The binder covered a surface formed by several loops, a few strand residues and the C-terminal helical region of its target, an unannotated protein from an Actinomycetes bacterium. Structures and binding changes all came from computational prediction, with nothing measured in the laboratory.

Target sequence: MNMPDCEQAEKLADQLLAEYPGLVKRAGYGETVLFYNPTGLLPAGVYFASLKNHDGPNDQGSHLDRDGVFRVAFGLPDAAYEGLFGPRPPRPGKGRVVHLERDFATLDRLTPHPVYAWMGWVQMLSPSARNWQEIKPYLEESHRRAVALHDKRIRSSADVSRESRGE

The starting design, a 78-residue helical minibinder, was the initial running best: MDFEELYKKFSDEEDRRALRQYEEALEKAEDEDELDKVAERVAEYFYKKYGLTDEQYQQLLNILLDLADFYIFFYYIN

Co-folded model of the target and the binder:
Amino acid sequence: MNMPDCEQAEKLADQLLAEYPGLVKRAGYGETVLFYNPTGLLPAGVYFASLKNHDGPNDQGSHLDRDGVFRVAFGLPDAAYEGLFGPRPPRPGKGRVVHLERDFATLDRLTPHPVYAWMGWVQMLSPSARNWQEIKPYLEESHRRAVALHDKRIRSSADVSRESRGE
Amino acid sequence: MDFEELYKKFSDEEDRRALRQYEEALEKAEDEDELDKVAERVAEYFYKKYGLTDEQYQQLLNILLDLADFYIFFYYIN
Repeated sequence: MNMPDCEQAEKLADQLLAEYPGLVKRAGYGETVLFYNPTGLLPAGVYFASLKNHDGPNDQGSHLDRDGVFRVAFGLPDAAYEGLFGPRPPRPGKGRVVHLERDFATLDRLTPHPVYAWMGWVQMLSPSARNWQEIKPYLEESHRRAVALHDKRIRSSADVSRESRGE
Repeated sequence: MDFEELYKKFSDEEDRRALRQYEEALEKAEDEDELDKVAERVAEYFYKKYGLTDEQYQQLLNILLDLADFYIFFYYIN
């Protein structure tokens, strides 16, 4: 099963894979996901970024079915997200967008993710090279977030091991 | 992952109930810390019930953390 590939989306995914250490690429089901998993200790890893070029049944807020449109999305730490967009919204009902008065279909601008802003995720649709370059500090924040999440998961497992040994 | 297919891999009714409660908690989580805690709670249930080693616990927890993310980022949206 194959979904149409957007050459620009695949080029951007490969660029991210090369620029940020510890990423593993997985493509399938019409979506490309970059996971942070440098240790191989998680079966897939921490979601770092996602790229896709079509709407889904529960993901229609950005109108990705428009010709030539794709999303790149990534998670931000709370401070970075809140500095850009204010408090994270509550989780929406299935099939709905987050309760923010924003246009989630605007191209080439960083916006909250219509479904995952409650987890600090943001998106840019069909980025230009110029605007993409301007948001690279936020990609650095996103990578630090992925590192921190991965380290937290690895550290939690180690803490349980120490407790089990009677410490 | 299809939770109905996962449930079929477990013959113990208490284990199936724990997994169903896991799925329900994933649907209700309001932030990423809650998602992590749901996975930890289920891993701890199996750890205690089956006397898992620390290594088995870590492997199970990593699977459950990935499953939670897969549920949220793939299954829920598609």

All substitutions were in the binder. The first variant changed leucine 61 to phenylalanine, isoleucine 72 to glutamate and phenylalanine 74 to tyrosine. Leu61 had no steady target contact, Ile72 packed against target Tyr116 and Trp118, and Phe74 against target Tyr29. Introducing these substitutions sharply decreased predicted affinity, and no reliable bound arrangement emerged. Placing a charge against aromatic rings may have been costly, although no substitution was isolated.

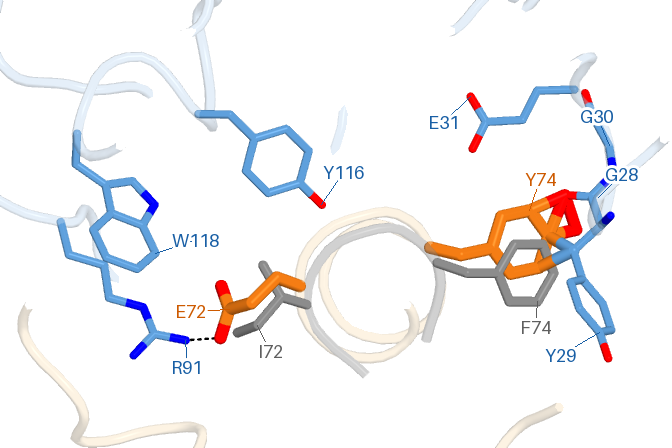
Isoleucine 72 to glutamate and phenylalanine 74 to tyrosine near target Tyr29, Tyr116 and Trp118, with old side chains gray, new ones orange and target residues blue. Throughout, dashed lines are the polar contacts of just the one model drawn; the text follows the consensus of the predictions, so the two can differ.

Binder tyrosine 47, which grazed target Val160, was changed to isoleucine. Modelling suggested essentially unchanged binding. Isoleucine made no steady contact, so the ring's marginal contact appeared dispensable.

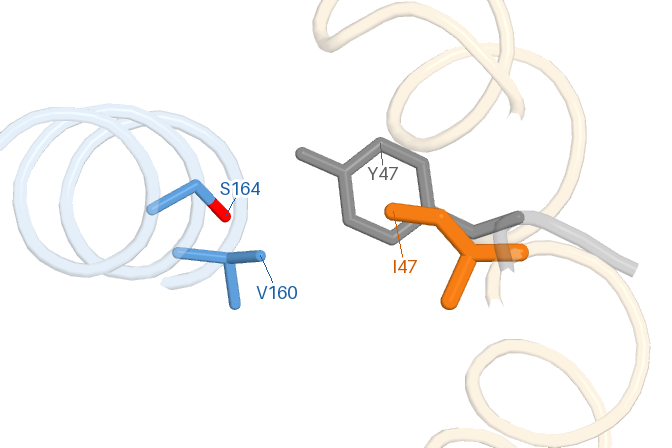
Tyrosine 47 to isoleucine, with target Val160 and Ser164.

The next variant combined aspartate 31 to tyrosine, aspartate 66 to asparagine and isoleucine 72 to leucine. Asp31 brushed target Trp118, Asp66 packed on target Pro43 and hydrogen-bonded to the Ala44 backbone, and Ile72 lay against both aromatic rings. Their combined effect was to weaken predicted binding. Tyr31 still only brushed Trp118, while Asn66 lost the hydrogen bond and Leu72 lost its packing on Tyr116; either loss could have contributed.

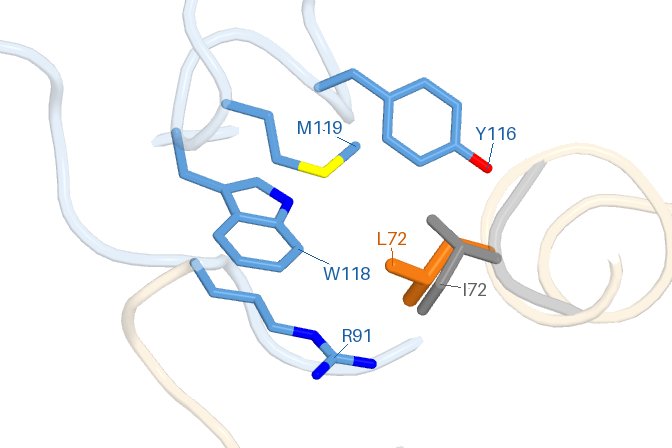
Isoleucine 72 to leucine, with target Tyr116, Trp118 and Met119.

Aspartate 54, hydrogen-bonded to target Ser164, was changed to arginine. Computed target engagement was comparable to the running best. Arginine found no steady partner, suggesting that the hydrogen bond mattered little.

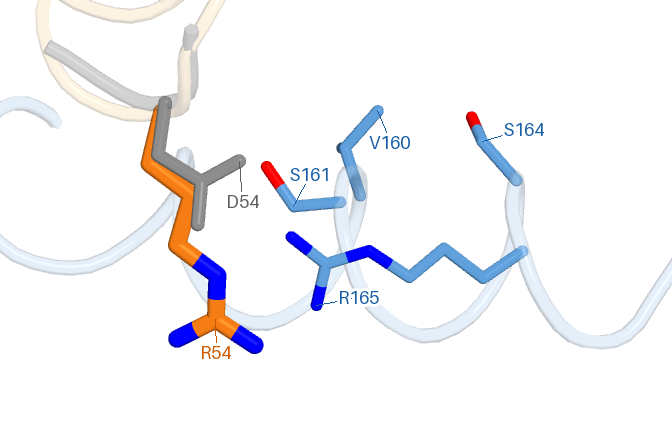
Aspartate 54 to arginine, with target Val160, Ser164 and Arg165.

Isoleucine 63 lightly touched target Pro43. Changing it to methionine left predicted affinity about the same. Methionine remained equally peripheral, although binder Phe73 gained a backbone hydrogen bond to target Tyr116.

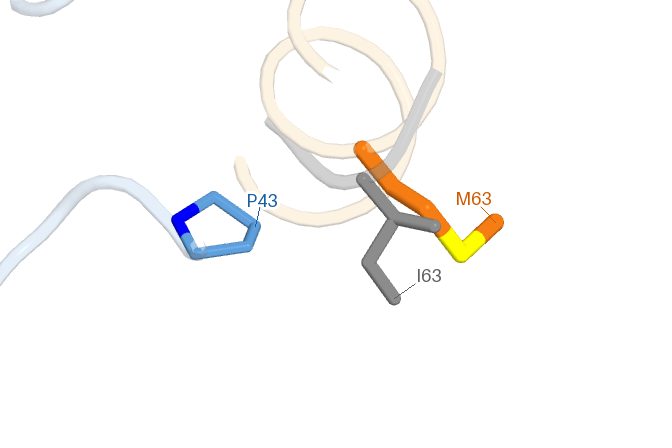
Isoleucine 63 to methionine, with target Pro43.

Leucine 65, which packed against target Arg153, was changed to phenylalanine. The prediction indicated better binding, and this variant became the running best. Phe65 packed on the same arginine, whose flat, charged side chain plausibly suited an aromatic ring. Elsewhere, binder Tyr47 gained packing on target Ser164 and Arg165, and binder Asp54 formed a salt bridge with Arg165.

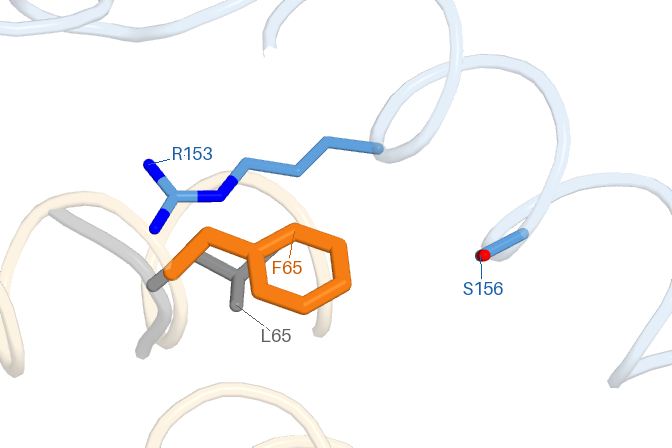
Leucine 65 to phenylalanine, with target Arg153 and Ser156.

Alanine 29, a loop residue whose backbone hydrogen-bonded to target Arg91, was changed to aspartate. This greatly weakened predicted binding, and the complex could not be modelled with confidence. The contacts offered no explanation, though a nearby arginine evidently did not guarantee that an acid would fit.

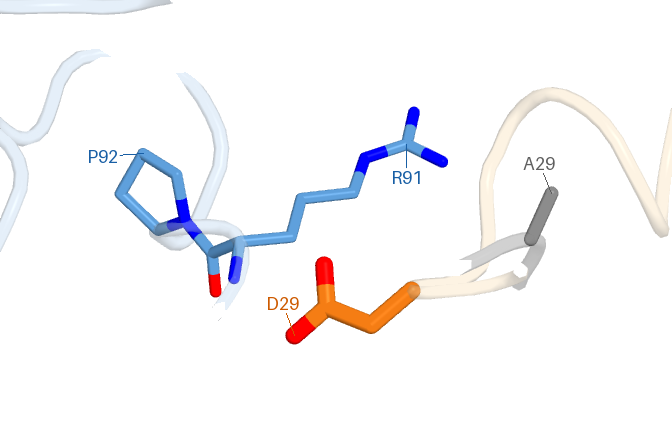
Alanine 29 to aspartate, overlaid on the earlier design's pose, with target Arg91 and Pro92.

Aspartate 33 to glycine, glutamate 40 to lysine and asparagine 78 to serine were tested together. Asp33 formed a salt bridge with target Lys152, while Glu40 and Asn78 skimmed target Ser156 and Pro57, respectively. Predicted engagement stayed close to the running best. Ser78 remained marginal, and the Lys152 bridge and two contacts with target Arg165 disappeared. A new bridge from Lys40 to target Glu163 may have compensated.

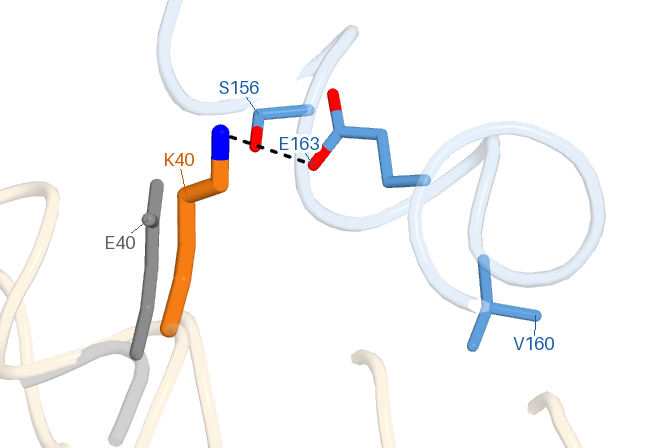
Glutamate 40 to lysine, with target Ser156, Val160 and Glu163.

Tyrosine 76 packed against target Lys94 and hydrogen-bonded to its backbone, while its own backbone bonded to target Asn58. Introducing aspartate here decreased predicted affinity. Asp76 hardly reached either residue, suggesting that a charge complementary to lysine could not replace the ring's reach and packing.

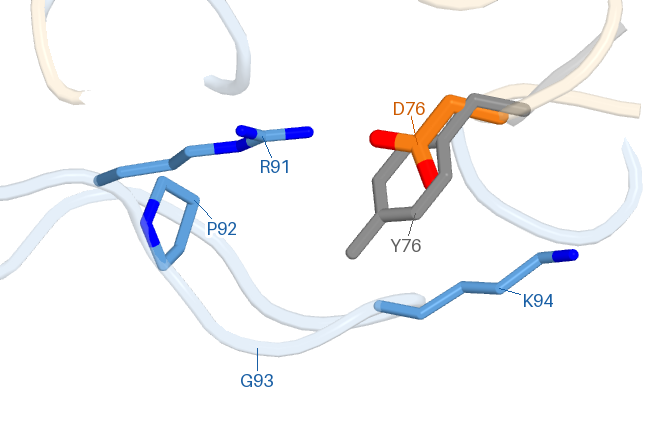
Tyrosine 76 to aspartate, with target Pro92, Gly93 and Lys94.

In the running best, aspartate 66 packed on target Pro43 and Ala44 and hydrogen-bonded to the backbone of Ala44 and Gly45. Modelling its change to tyrosine suggested poorer binding. Tyr66 kept the packing but lost both bonds, probably because a bulky ring could not mimic a compact carboxylate against backbone NH groups.

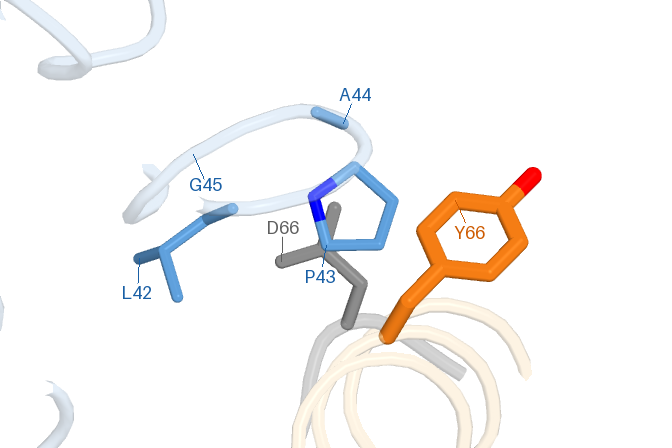
Aspartate 66 to tyrosine, with target Pro43, Ala44 and Gly45.

Aspartate 66 to asparagine was then tested alone at the same loop. Its effect was to weaken predicted binding. Asn66 kept the Pro43 packing and the Ala44 bond but lost the Ala44 packing and the Gly45 bond. Similar size was apparently insufficient without aspartate's charge and two acceptor oxygens, and this substitution may partly explain the earlier triple variant containing it.

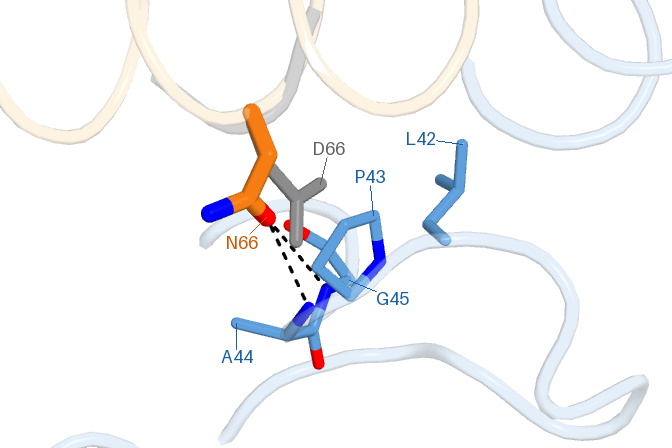
Aspartate 66 to asparagine, with target Pro43, Ala44 and Gly45.

Isoleucine 77, packed against target Asn58, Asp59 and Tyr116, was changed to leucine. Computed engagement was similar to the running best. Leu77 contacted target Asp59, Val115 and Tyr116 and formed a backbone hydrogen bond with Asn58, so the site appeared to accept either aliphatic shape.

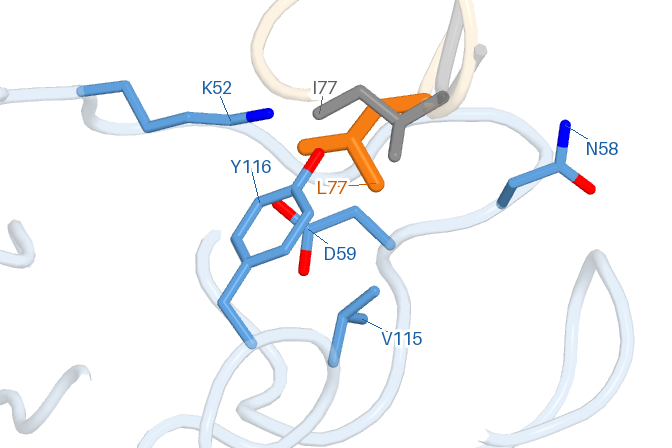
Isoleucine 77 to leucine, with target Asn58, Asp59, Val115 and Tyr116.

Another variant changed glutamate 27 to aspartate, glutamate 44 to lysine and aspartate 54 to lysine. The Glu27 backbone bonded to target Arg91, Glu44 contacted target Val160 and Ser164, and Asp54 paired with target Arg165. Introducing the three increased predicted affinity, and they were carried forward in the new running best. Asp27 kept its bond, Lys44 had no steady contact, and Lys54 packed on Val160. Binder Gln58 gained packing on target Ile154 and hydrogen bonds to the Arg153 and Ser156 backbone. This rearrangement may have outweighed the lost contacts, but no single substitution could be credited.

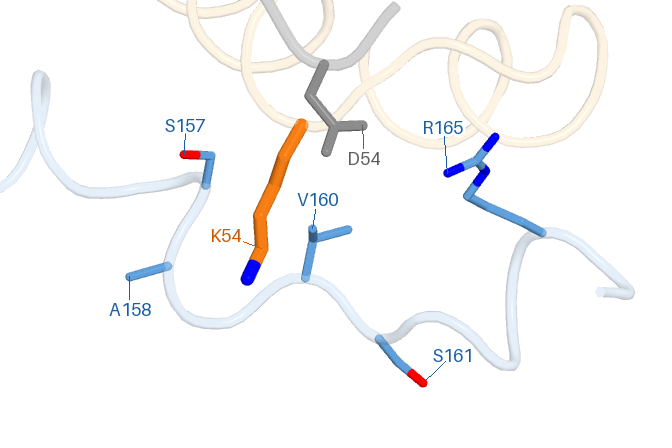
Aspartate 54 to lysine, with target Ser157, Val160 and Arg165.

Alanine 29 to valine, leucine 35 to isoleucine and glutamine 58 to arginine followed. Ala29 bonded to target Arg91, Leu35 grazed target Met119, and Gln58 hydrogen-bonded to target Arg153, Ser156 and Ser157. Modelling suggested little change in binding. Val29 kept the backbone bond and packed on target Trp118, Ile35 stayed peripheral, and Arg58 retained only packing on Ser157. Aspartate's earlier effect at position 29 therefore probably reflected its chemistry more than its size.

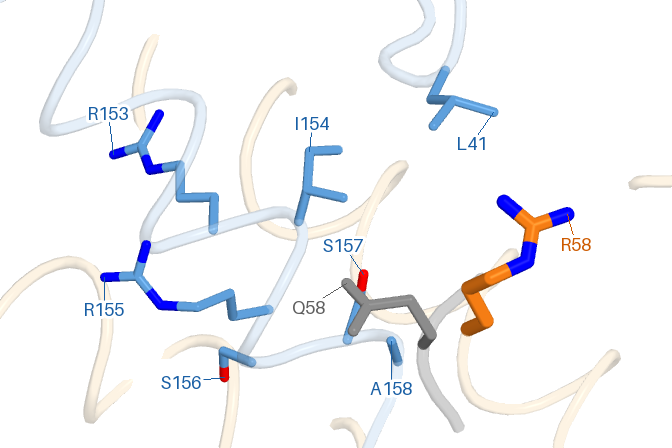
Glutamine 58 to arginine, with target Arg153, Ile154, Ser156 and Ser157.

Glutamine 58 to arginine was next combined with tyrosine 22 to phenylalanine and asparagine 62 to leucine. Gln58 held the same bonds, Tyr22 had no steady contact, and Asn62 bonded to the target's Leu41 backbone and packed on Leu42. The set left predicted binding much as it was. Phe22 stayed clear of the target, and Arg58 again only packed on Ser157. Leu62 packed on Leu41, Leu42 and Ser157, perhaps replacing a hydrogen bond with hydrophobic contact.

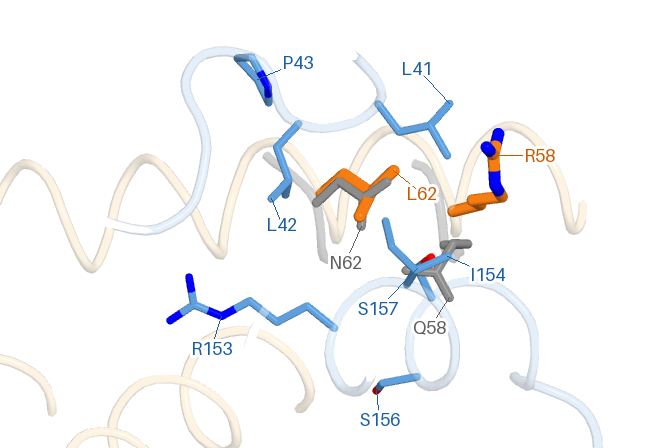
Asparagine 62 to leucine and glutamine 58 to arginine, with target Leu41, Leu42 and Ser157.

Glutamine 58 to arginine was also tested alone against that hydrogen-bond network. Predicted engagement was again comparable to the running best. In all three Arg58 variants the network vanished, but binder Asp36, Glu40 and Leu61 gained contacts with target Arg153, Ser156 and Ser157, respectively, which may have offset the loss.

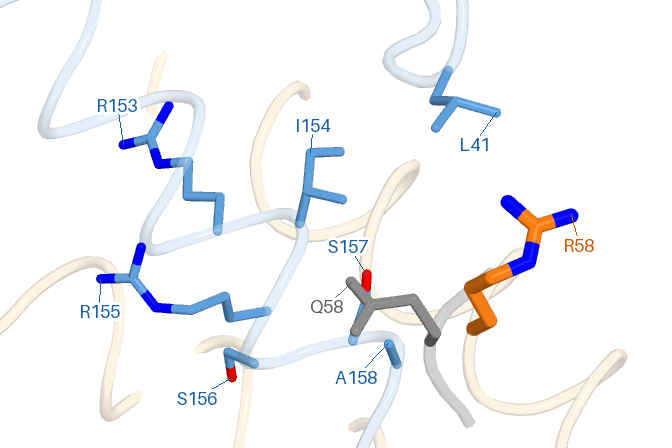
Glutamine 58 to arginine, with target Arg153, Ser156 and Ser157.

Leucine 26 to isoleucine was combined with glutamate 32 to aspartate and glutamate 40 to phenylalanine. The Leu26 backbone bonded to target Arg91, Glu32 bridged target Arg145 and Arg153, and Glu40 skimmed target Ser156. These substitutions decreased predicted affinity. Ile26 kept its bond and Phe40 packed on target Lys152, Arg153 and Ser156, but the shorter Asp32 lost the Arg153 bridge, and binder Gln58 lost several contacts. The added packing may not have made up for these losses, though the cause was not isolated.

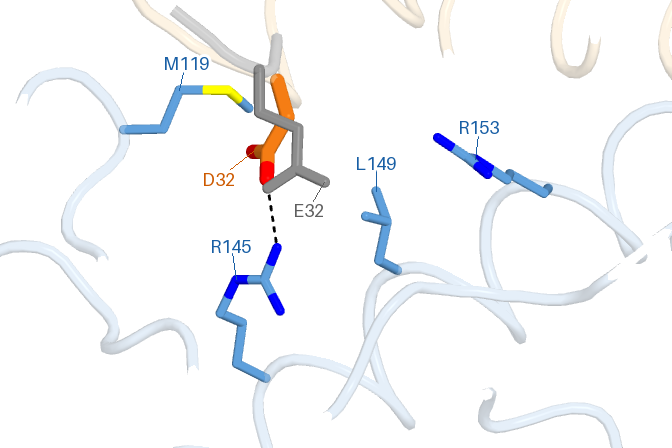
Glutamate 32 to aspartate, with target Met119, Arg145 and Arg153.

Glutamate 30, hydrogen-bonded to the target's Arg91 backbone, was changed to lysine. The model suggested roughly unchanged binding. Lys30 only brushed target Trp118, implying that this bond was expendable.

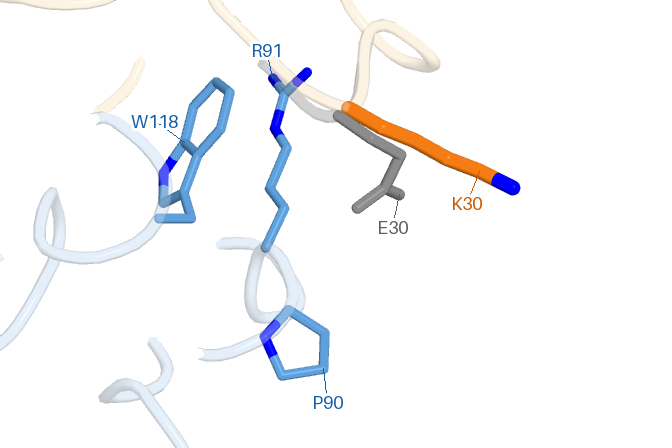
Glutamate 30 to lysine, with target Pro90, Arg91 and Trp118.

The best design overall carried leucine 65 to phenylalanine, glutamate 27 to aspartate, glutamate 44 to lysine and aspartate 54 to lysine. It was predicted to bind far better than the starting design, with a confidently modelled interface.

Final sequence: MDFEELYKKFSDEEDRRALRQYEEALDKAEDEDELDKVAERVAKYFYKKYGLTKEQYQQLLNILFDLADFYIFFYYIN

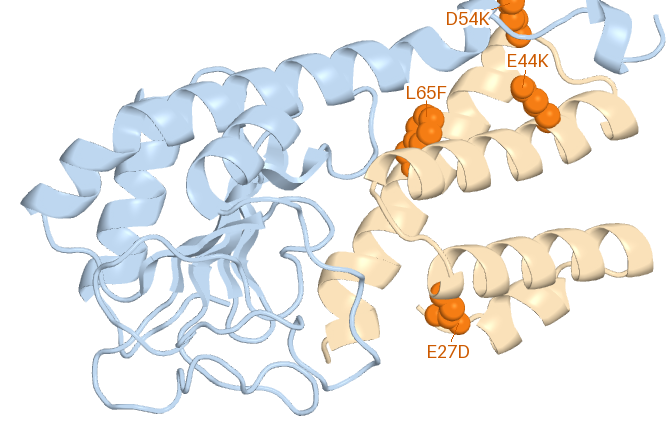
The final complex, with the target pale blue, the binder pale orange and side chains differing from the start as orange spheres.

For this target, the predictions favored an interface carried mainly by the binder's last helix: an aromatic ring at position 65 against target Arg153, aspartate at 66 facing the Ala44 and Gly45 backbone, and tyrosine at 76 against Lys94. Binder Ile72, Phe73, Phe74 and isoleucine or leucine at 77 supplied hydrophobic packing around target Tyr29, Tyr47, Tyr116 and Met119, although positions 72 to 74 were never varied alone. Acids at binder positions 32, 36 and 69 complemented target Arg145 and Arg153, while the backbone at 26, 27 and 29 held target Arg91.

Binder positions 30, 47, 54, 58 and 63 tolerated single substitutions, and lysines at 44 and 54 were favored only as part of a set with Asp27. The predictions argued against aspartate at 29 or 76, against asparagine or tyrosine at 66 and, less certainly, against a charge at 72 or a shorter acid at 32.